# Side-chain swaps in a minibinder against a putative Opitutaceae dioxygenase

## The covered surface

The binder covers the exposed face of a target helix, together with a short strand on one side and a largely nonpolar patch on the other. This surface belongs to a putative dioxygenase of the extradiol dioxygenase family from Opitutaceae, and the 86-residue minibinder meets it with its third, fourth and fifth strands.

Target sequence: MKHLLEDIAFIVYPVSDVARARAFYSGVLELAETANRDNAWVEYDIGHGTLAITHTFEHLQPGARGAVVAVEMADLDAVASILERKGIPWATGPFDSPACRGGSIRDPDGNELILHQRKNK

Starting binder sequence: GEEFELDVRYTDADGVVHDLADAPDFNLRARVVPFQDELSVLVWRYDDGEFDAALEEVDLDAVRRDGVTVDITLGELRFTINVTAQ

Predicted complex (target, then binder):
Amino acid sequence: MKHLLEDIAFIVYPVSDVARARAFYSGVLELAETANRDNAWVEYDIGHGTLAITHTFEHLQPGARGAVVAVEMADLDAVASILERKGIPWATGPFDSPACRGGSIRDPDGNELILHQRKNK
Amino acid sequence: GEEFELDVRYTDADGVVHDLADAPDFNLRARVVPFQDELSVLVWRYDDGEFDAALEEVDLDAVRRDGVTVDITLGELRFTINVTAQ
């Protein structure tokens, strides 16, 4: 498949209840919905990528352990202040290493979102 | 700026009516989310570290024309929300 792969099209997080997940991603996190297909498939722009949520992804279990998306941010302290004000607990961290800072949060189905800040430019 | 006004009242498990604006609950929120020709009315809370939420969709043109009253149940709480355009 050399040279046949072009890009990541999207990352899918399975959810059991799209309305509840929208209340989290669109309501609490205030992310803009860039697509909404019959309230069954909803897309969000997370910078250089797309996060999709859906209840129709039959082979994925909502909140199961596995691969996670890590979102890079310029100002983790500003994000941490927002999380505290909105009452969103850290699922892991916060942590501070020589290379980076971060932690994670969970959506209502337990899907993990890593919040990451590189220390090097 | 905000384009919509919300008047949020809810009845608790004891039957007591609250106005969300007069008795702010830091763990209880309401917001509207527009998309295309619909407006999603969201209510949510963190209850003992757990997230709970409910959503109703209304016609955005109806909100702009006359406003809409939405009834939403979130666990034991029963919300009545009046949504008007500014």
């Amino acid at each position: 498949m050399k040279h046949l792969l072009e890009d990541i099209a999207f990352i899918v997080y399975p959810v059991s209840d799209v309305a509840r997940a929208r209340a989290f991603y669109s309501g609490v996190l205030e992310l803009a919905e860039t697509a909404n297909r019959d309230n069954a498939w909803v897309e969000y722009d997370i910078g250089h990528g797309t996060l999709a949520i859906t209840h129709t992804f039959e082979h994925l279990q909502p909140g199961a352990r596995g691969a996670v998306v890590a979102v890079e941010m310029a100002d983790l302290d500003a994000v941490a202040s927002i999380l505290e004000r909105k009452g969103i607990p850290w699922a892991t961290g916060p942590f501070d290493s020589p290379a980076c800072r971060g932690g994670s949060i969970r959506d209502p189905d337990g899907n993990e979102l890593i919040l990451h800040q590189r220390k090097n430019k | 700026g905000e384009e919509f006004e919300l008047d949020v009242r809810y009845t608790d498990a004891d039957g007591v009516v609250h106005d969300l604006a007069d008795a702010p609950d830091f763990n209880l929120r309401a917001r509207v989310v527009p998309f295309q020709d619909e407006l999603s009315v969201l209510v949510w809370r963190y209850d003992d570290g757990e997230f709970d939420a409910a959503l109703e969709e209304v016609d955005l043109d109806a909100v702009r024309r006359d406003g809409v009253t939405v009834d939403i149940t979130l666990g034991e709480l029963r919300f009545t929300i009046n949504v008007t355009a500014q």

The target helix presents Ala19, Arg20, Arg22, Ala23, Phe24, Ser26, Gly27 and Val28. It is flanked by the stretch from Glu33 to Asn39 and by the region around Gly87, Ile88, Pro89 and Pro108.

All structures and effects on binding here are computed estimates, plausible perhaps, but never measured. Each design adds script-chosen swaps to the working design, meaning the highest-ranked sequence so far, and is compared with it. Swaps always refer to binder residues.

## The central helix and its borders

The first design combines p.Phe26Glu with p.Phe51Met and ranks far higher than the starting sequence. Binder position 26 lies in a loop and makes no lasting contact with the target in either form. On strand 5, Phe51 rests against target Arg20, Ala23, Phe24, Val28 and Pro108, and methionine keeps all of these except Val28. Binder Tyr46 now reaches target Phe24 and Val28, while binder Arg31, Phe35 and Leu55 lose their packing against target Gly27, Glu33 and Arg22, respectively. The flexible methionine may let the tyrosine settle into the nonpolar patch, although the loop swap could also contribute. Both swaps enter the working design.

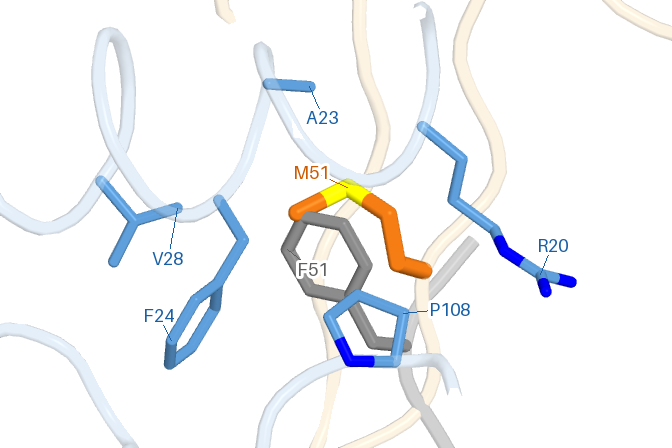
The p.Phe51Met swap, with the old side chain in gray, the new one in orange, and target Arg20, Ala23, Phe24, Val28 and Pro108 in blue. The close-ups each come from a single predicted structure, whose polar contacts are dashed; the text follows the consensus of the predictions, so the two can differ.

With p.Arg31Lys and p.Tyr46Gln, the design comes out behind in the prediction. On strand 3, Arg31 hydrogen-bonds to the backbone of target Ser26 and lies against Glu30, whereas lysine bonds to the Gly27 backbone and forms a salt bridge with Glu30. On strand 4, Gln46 trades the ring's contacts with target Phe24, Val28 and Ile88 for a hydrogen bond to the Lys86 backbone. That bond probably does not repay the loss of nonpolar burial.

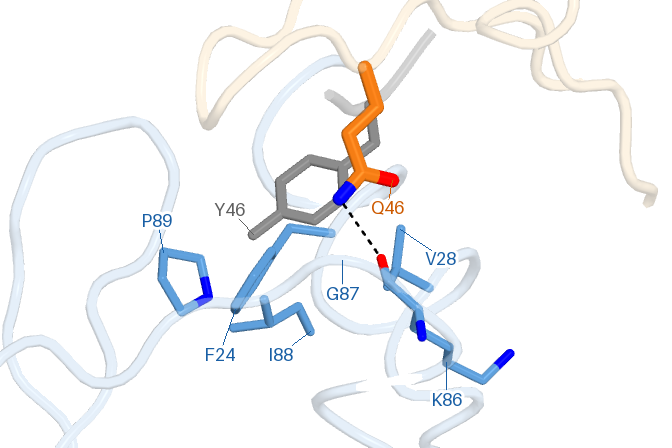
The p.Tyr46Gln swap beside target Phe24, Val28, Lys86 and Ile88.

Pairing p.Ala53Val with p.Leu55Pro is expected to reduce affinity greatly. In the working design, these strand 5 residues touch target Arg20 and Ala19, respectively, but the variant cannot be placed reliably on the target. Proline lacks the amide hydrogen used in strand pairing and may distort the sheet, while valine may crowd the helix.

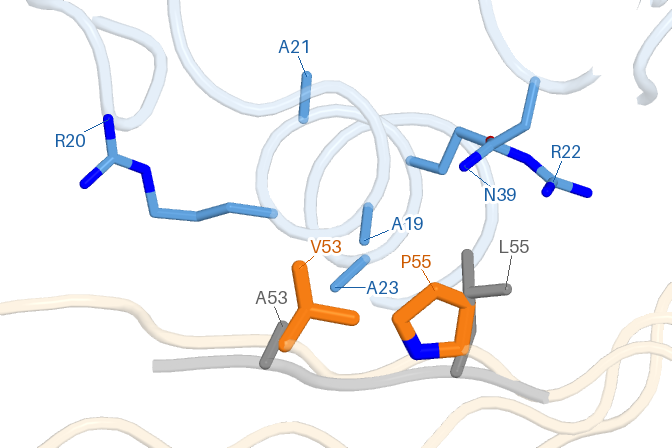
The p.Ala53Val and p.Leu55Pro swaps, overlaid on the working design's pose near target Ala19, Arg20 and Arg22.

A design carrying p.Arg31Lys and p.Asp48Asn comes out ahead in the prediction. Binder Lys31 keeps the hydrogen bond to the target Ser26 backbone and gives up the contact with Glu30. Binder loop position 48 only grazes target Gly87 and Pro89, with or without its negative charge, so the contacts do not explain the gain. Both swaps are carried forward, and the result suggests that Gln46 was the liability in the earlier pairing with lysine.

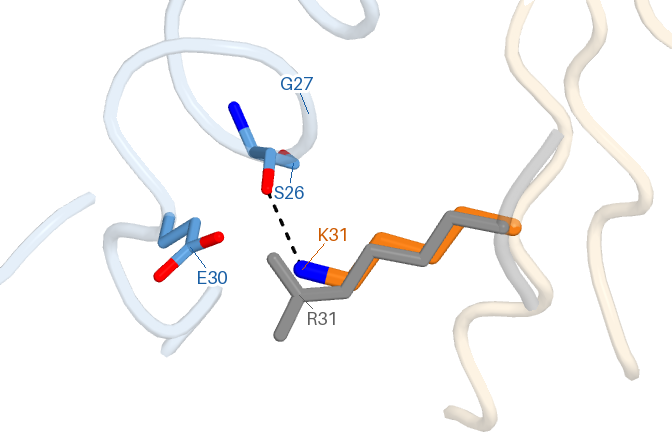
The p.Arg31Lys swap with target Ser26, Gly27 and Glu30.

The swaps p.Lys31Ser and p.Glu57Gln together rank far lower than this new working design. Binder Ser31 loses the bond to target Ser26 and merely brushes Gly27. On strand 5, Glu57 forms a salt bridge with target Arg22, which the neutral glutamine hardly contacts. Reach at one position and charge at the other may both matter, but their shares cannot be separated.

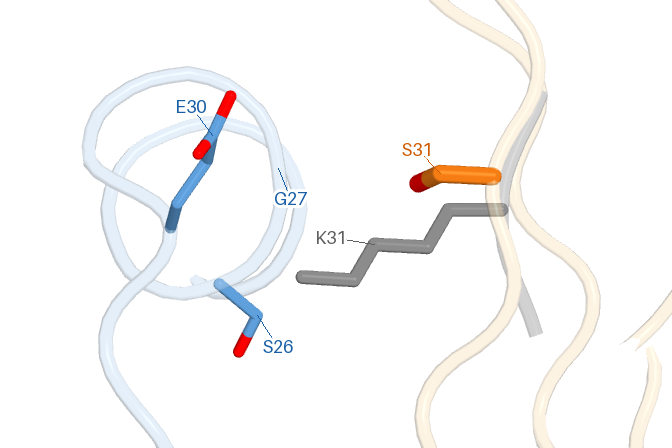
The p.Lys31Ser swap facing target Ser26, Gly27 and Glu30.

Introducing p.Trp44Asn and p.Gly49Leu puts the design far behind in the prediction. Trp44, on binder strand 4, covers target Ala23, Gly27 and Val28, where small helix residues leave room for a broad ring. Binder Gly49 sits in a loop at the fringe of target Gly87 and Pro89. No dependable complex emerges for the variant, perhaps because asparagine cannot cover the same surface or because the loop needs glycine's flexibility.

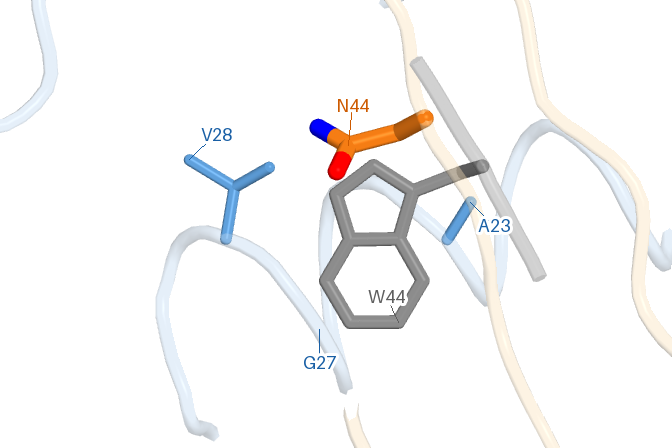
The p.Trp44Asn swap over target Ala23, Gly27 and Val28.

For p.Leu42Lys with p.Asn48Ser, a large reduction in affinity is expected. Binder Leu42, on strand 4, lies against target Arg22, while binder Asn48 only skims target Gly87 and Pro89. The variant's position on the target is uncertain. A positive lysine beside the arginine is a likelier cause than the small change in the loop.

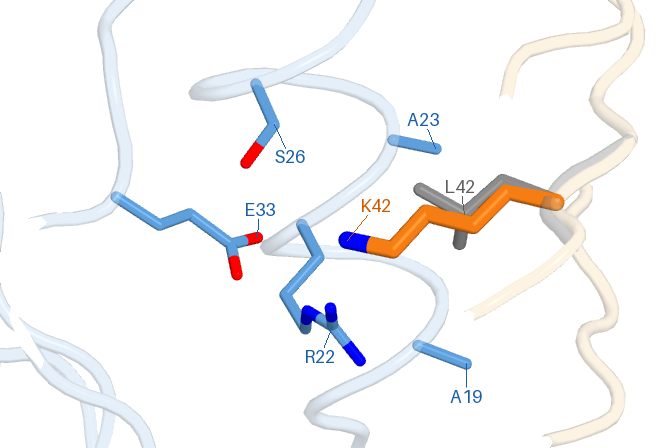
The p.Leu42Lys swap, superimposed on the working design's pose beside target Arg22, Ala23 and Glu33.

The design with p.Val33Asn and p.Tyr46Trp ranks much lower. Val33, on binder strand 3, contacts target Glu33, and binder Tyr46 sits against target Phe24, Val28 and Ile88. With the swaps, the prediction settles on no convincing arrangement. Tryptophan may be too bulky for the tyrosine's site, and asparagine is both more polar than valine and generally less suited to a strand.

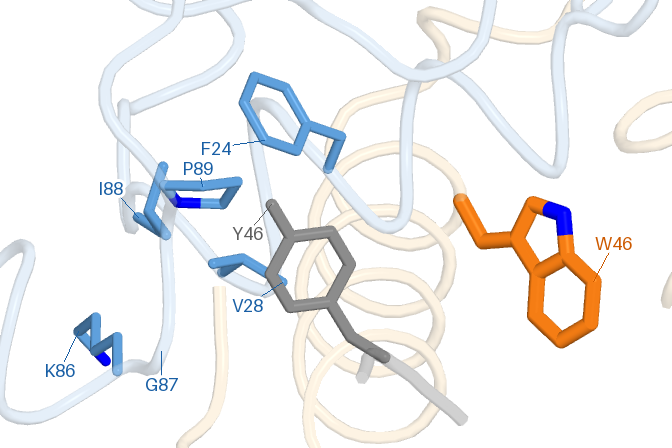
The p.Tyr46Trp swap, laid onto the working design's pose near target Phe24, Val28 and Ile88.

## Around target Arg22 and Ser26

Combining p.Leu42Tyr and p.Glu57Ala is expected to reduce affinity sharply. Binder Tyr42 keeps leucine's contact with target Arg22, adds Ala23, and hydrogen-bonds to Arg22 and Glu33. Binder Ala57, however, loses the salt bridge and has no consistent partner. The new hydrogen bonds apparently cannot replace the charge pair, or else the larger ring carries a cost of its own.

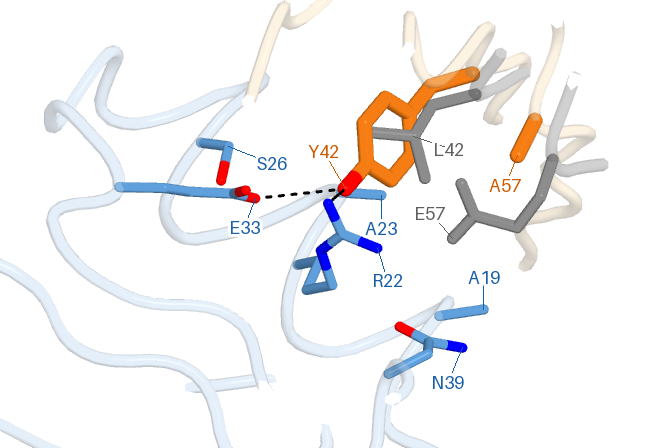
The p.Leu42Tyr and p.Glu57Ala swaps around target Arg22, Ala23, Glu33 and Asn39.

When p.Leu55Phe accompanies p.Glu57Arg, the design falls far behind in the prediction. Binder Phe55 retains the contact with target Ala19 and extends to Asn39. Binder Arg57 cannot form glutamate's salt bridge with target Arg22 and makes only glancing contact with Asp38 and Asn39. The charge reversal is the more evident explanation.

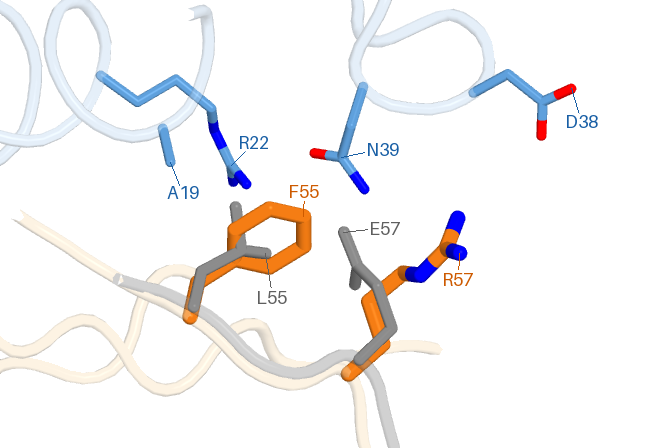
The p.Leu55Phe and p.Glu57Arg swaps with target Ala19, Arg22, Asp38 and Asn39.

A design bearing p.Val33Ala and p.Leu55Glu ranks far lower. The original side chains meet target Glu33 and Ala19, respectively, and the variant has no trustworthy placement from which to read new contacts. Alanine offers less packing surface, and glutamate would bring a charge against a nonpolar methyl group, so either could be responsible.

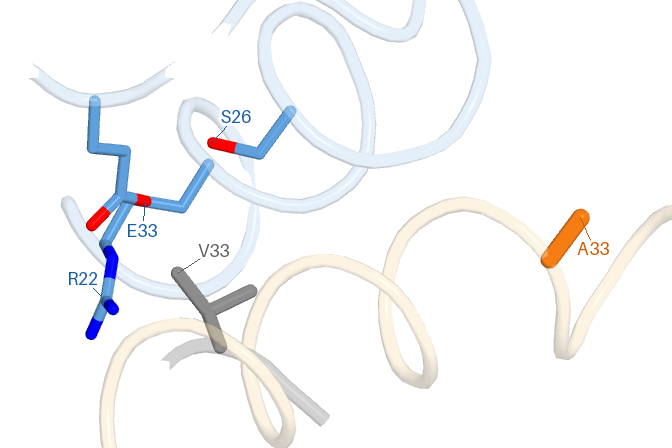
The p.Val33Ala swap, overlaid on the working design's pose near target Arg22, Ser26 and Glu33.

Together, p.Lys31Met and p.Glu57Val are expected to reduce affinity. Binder Met31 lies along target Ser26 and Gly27 but cannot donate lysine's hydrogen bond to the backbone. Binder Val57 gives up the salt bridge to target Arg22 and finds nothing in its place. The setback is smaller than with serine and glutamine at these positions, possibly because methionine preserves some packing.

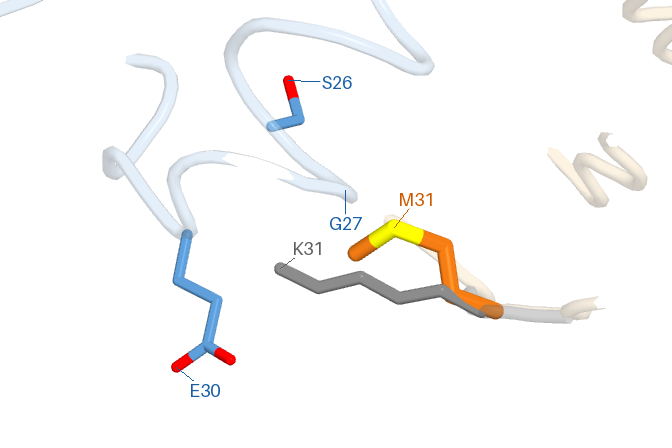
The p.Lys31Met swap alongside target Ser26, Gly27 and Glu30.

## The target strand and the helix from Ala19 to Phe24

With p.Phe35Tyr and p.Leu55Met, the design ranks about level with the working design. On binder strand 3, Tyr35 keeps phenylalanine's contacts with target Ala35 and Asn36 and adds a hydrogen bond to the Asn36 backbone. Binder Met55 reaches beyond target Ala19 to Arg22 and Asn39, and binder Glu57 gains a hydrogen bond to that asparagine. The extra contacts bring no clear predicted benefit, perhaps because exposed polar groups already bond well to water. Neither swap is retained.

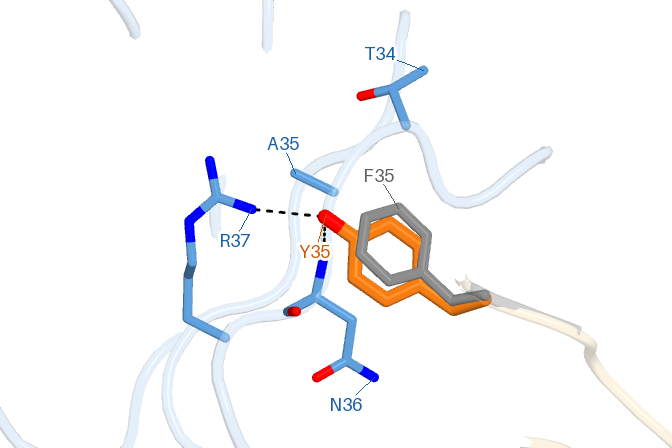
The p.Phe35Tyr swap against target Thr34, Ala35, Asn36 and Arg37.

The pairing of p.Met51Leu and p.Leu55Trp comes out far behind in the prediction. Binder Leu51 meets the same target residues as methionine, namely Arg20, Ala23, Phe24 and Pro108. Binder Trp55 touches target Asn39 as well as Ala19, but the intervening binder Ala53 loses contact with target Arg20. The branched leucine or the bulky tryptophan may shift strand 5 against the helix.

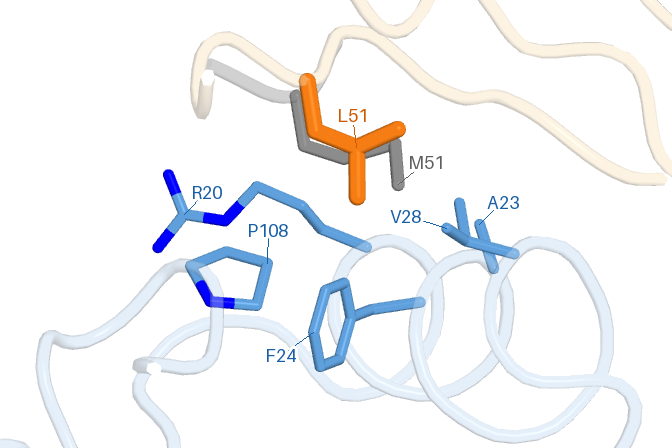
The p.Met51Leu swap among target Arg20, Ala23, Phe24, Val28 and Pro108.

A design containing p.Phe35Thr and p.Leu55Tyr ranks lower. The smaller binder Thr35 holds on to target Asn36 but loses Ala35. Binder Tyr55 keeps target Ala19 and both touches and hydrogen-bonds to Asn39. Reduced coverage of the target strand could account for the decline, as could a ring at position 55.

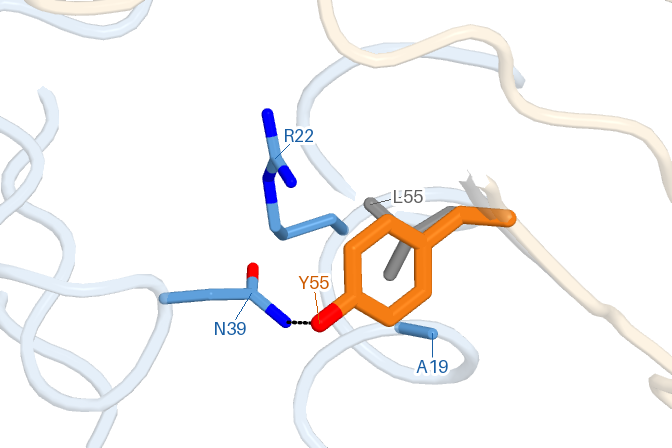
The p.Leu55Tyr swap near target Ala19, Arg22 and Asn39.

Applying p.Met51Phe and p.Leu55Ile is expected to reduce affinity substantially. The restored binder Phe51 regains target Val28, while binder Trp44 loses target Ala23. Binder Ile55 contacts target Ala19 just as leucine does. As in the first comparison, a ring at position 51 may hinder its aromatic neighbours, although isoleucine's different branching cannot be excluded as a cause.

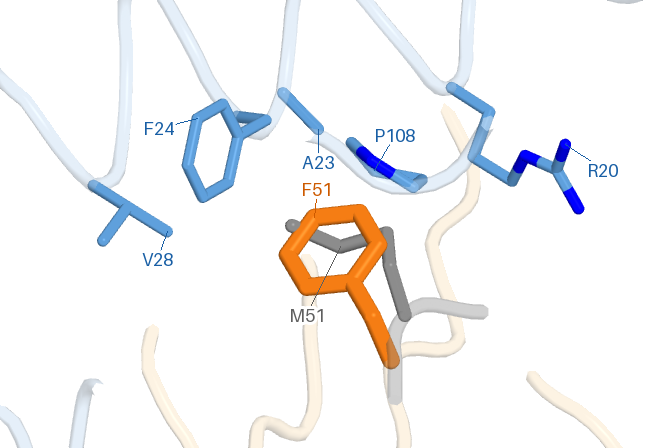
The p.Met51Phe swap beside target Arg20, Ala23, Phe24, Val28 and Pro108.

The swaps p.Met51Arg and p.Leu55His leave the design far behind in the prediction. They replace the nonpolar side chains that cover target Ala19, Arg20, Ala23, Phe24 and Pro108, and no well-defined complex results. Arginine would carry a positive charge into a mostly nonpolar site next to target Arg20, and the polar histidine may suit Ala19 poorly.

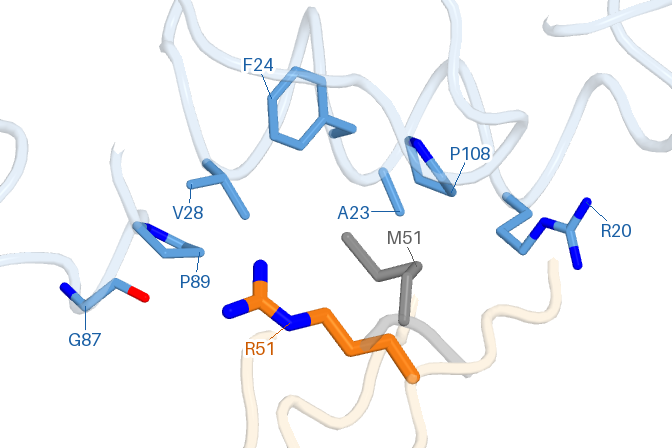
The p.Met51Arg swap, superimposed on the working design's pose near target Arg20, Phe24, Val28 and Pro108.

With p.Phe35Trp and p.Leu55Arg, the design ranks much lower. Binder Trp35 extends the ring's coverage from target Ala35 and Asn36 to Thr34 and hydrogen-bonds to the Asn36 backbone. Binder Arg55 keeps target Ala19 and adds Asn39, but its charge lies close to that of target Arg22. Repulsion plausibly outweighs whatever the larger ring offers.

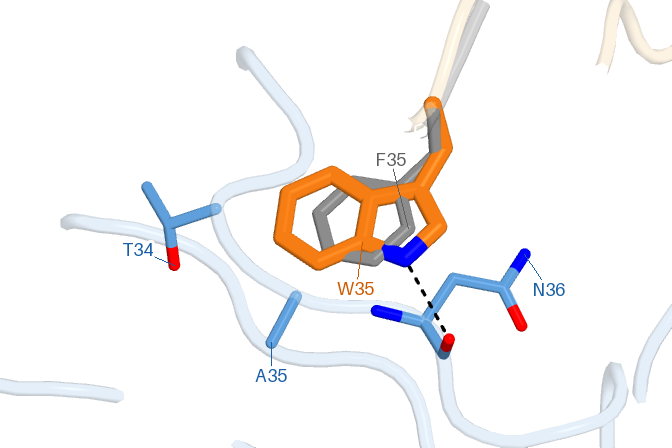
The p.Phe35Trp swap against target Thr34, Ala35 and Asn36.

## The interface as a whole

The best design overall carries p.Phe26Glu, p.Arg31Lys, p.Asp48Asn and p.Phe51Met. It ranks far higher than the starting sequence, and its interface is predicted with confidence.

Final binder sequence: GEEFELDVRYTDADGVVHDLADAPDENLRAKVVPFQDELSVLVWRYDNGEMDAALEEVDLDAVRRDGVTVDITLGELRFTINVTAQ

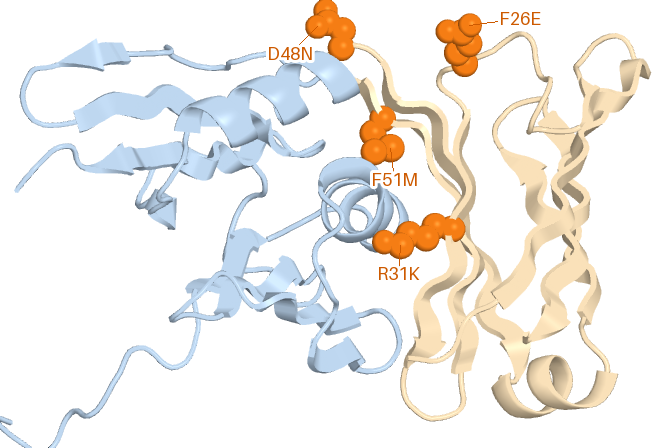
The final complex, with the target in pale blue, the binder in pale orange, and side chains that differ from the start as orange spheres.

Because the swaps come in pairs, the preferences of single positions remain inferences. The predictions favor a nonpolar centre, with binder Trp44 spread over target Ala23, Gly27 and Val28, binder Tyr46 against target Phe24, Val28 and Ile88, and a flexible methionine at binder position 51. Further along strand 5, they favor a small Ala53 opposite target Arg20 and a leucine at binder position 55 over target Ala19. Methionine there is tolerated alongside binder Tyr35, which, like phenylalanine, lays a ring against the target strand.

Around this centre, the predictions favor binder Lys31 donating a hydrogen bond to the target Ser26 backbone, and binder Val33 against target Glu33. Target Arg22 is best met by a negative Glu57, a nonpolar Leu42 and a hydrogen-bonding Ser40 on the binder, although the serine is never varied. The predictions disfavor designs that remove this salt bridge, place positive charge near the target's arginines, make the central side chains polar or bulkier, or put proline in strand 5. Added contacts at the rim do not, in these designs, make up for such changes.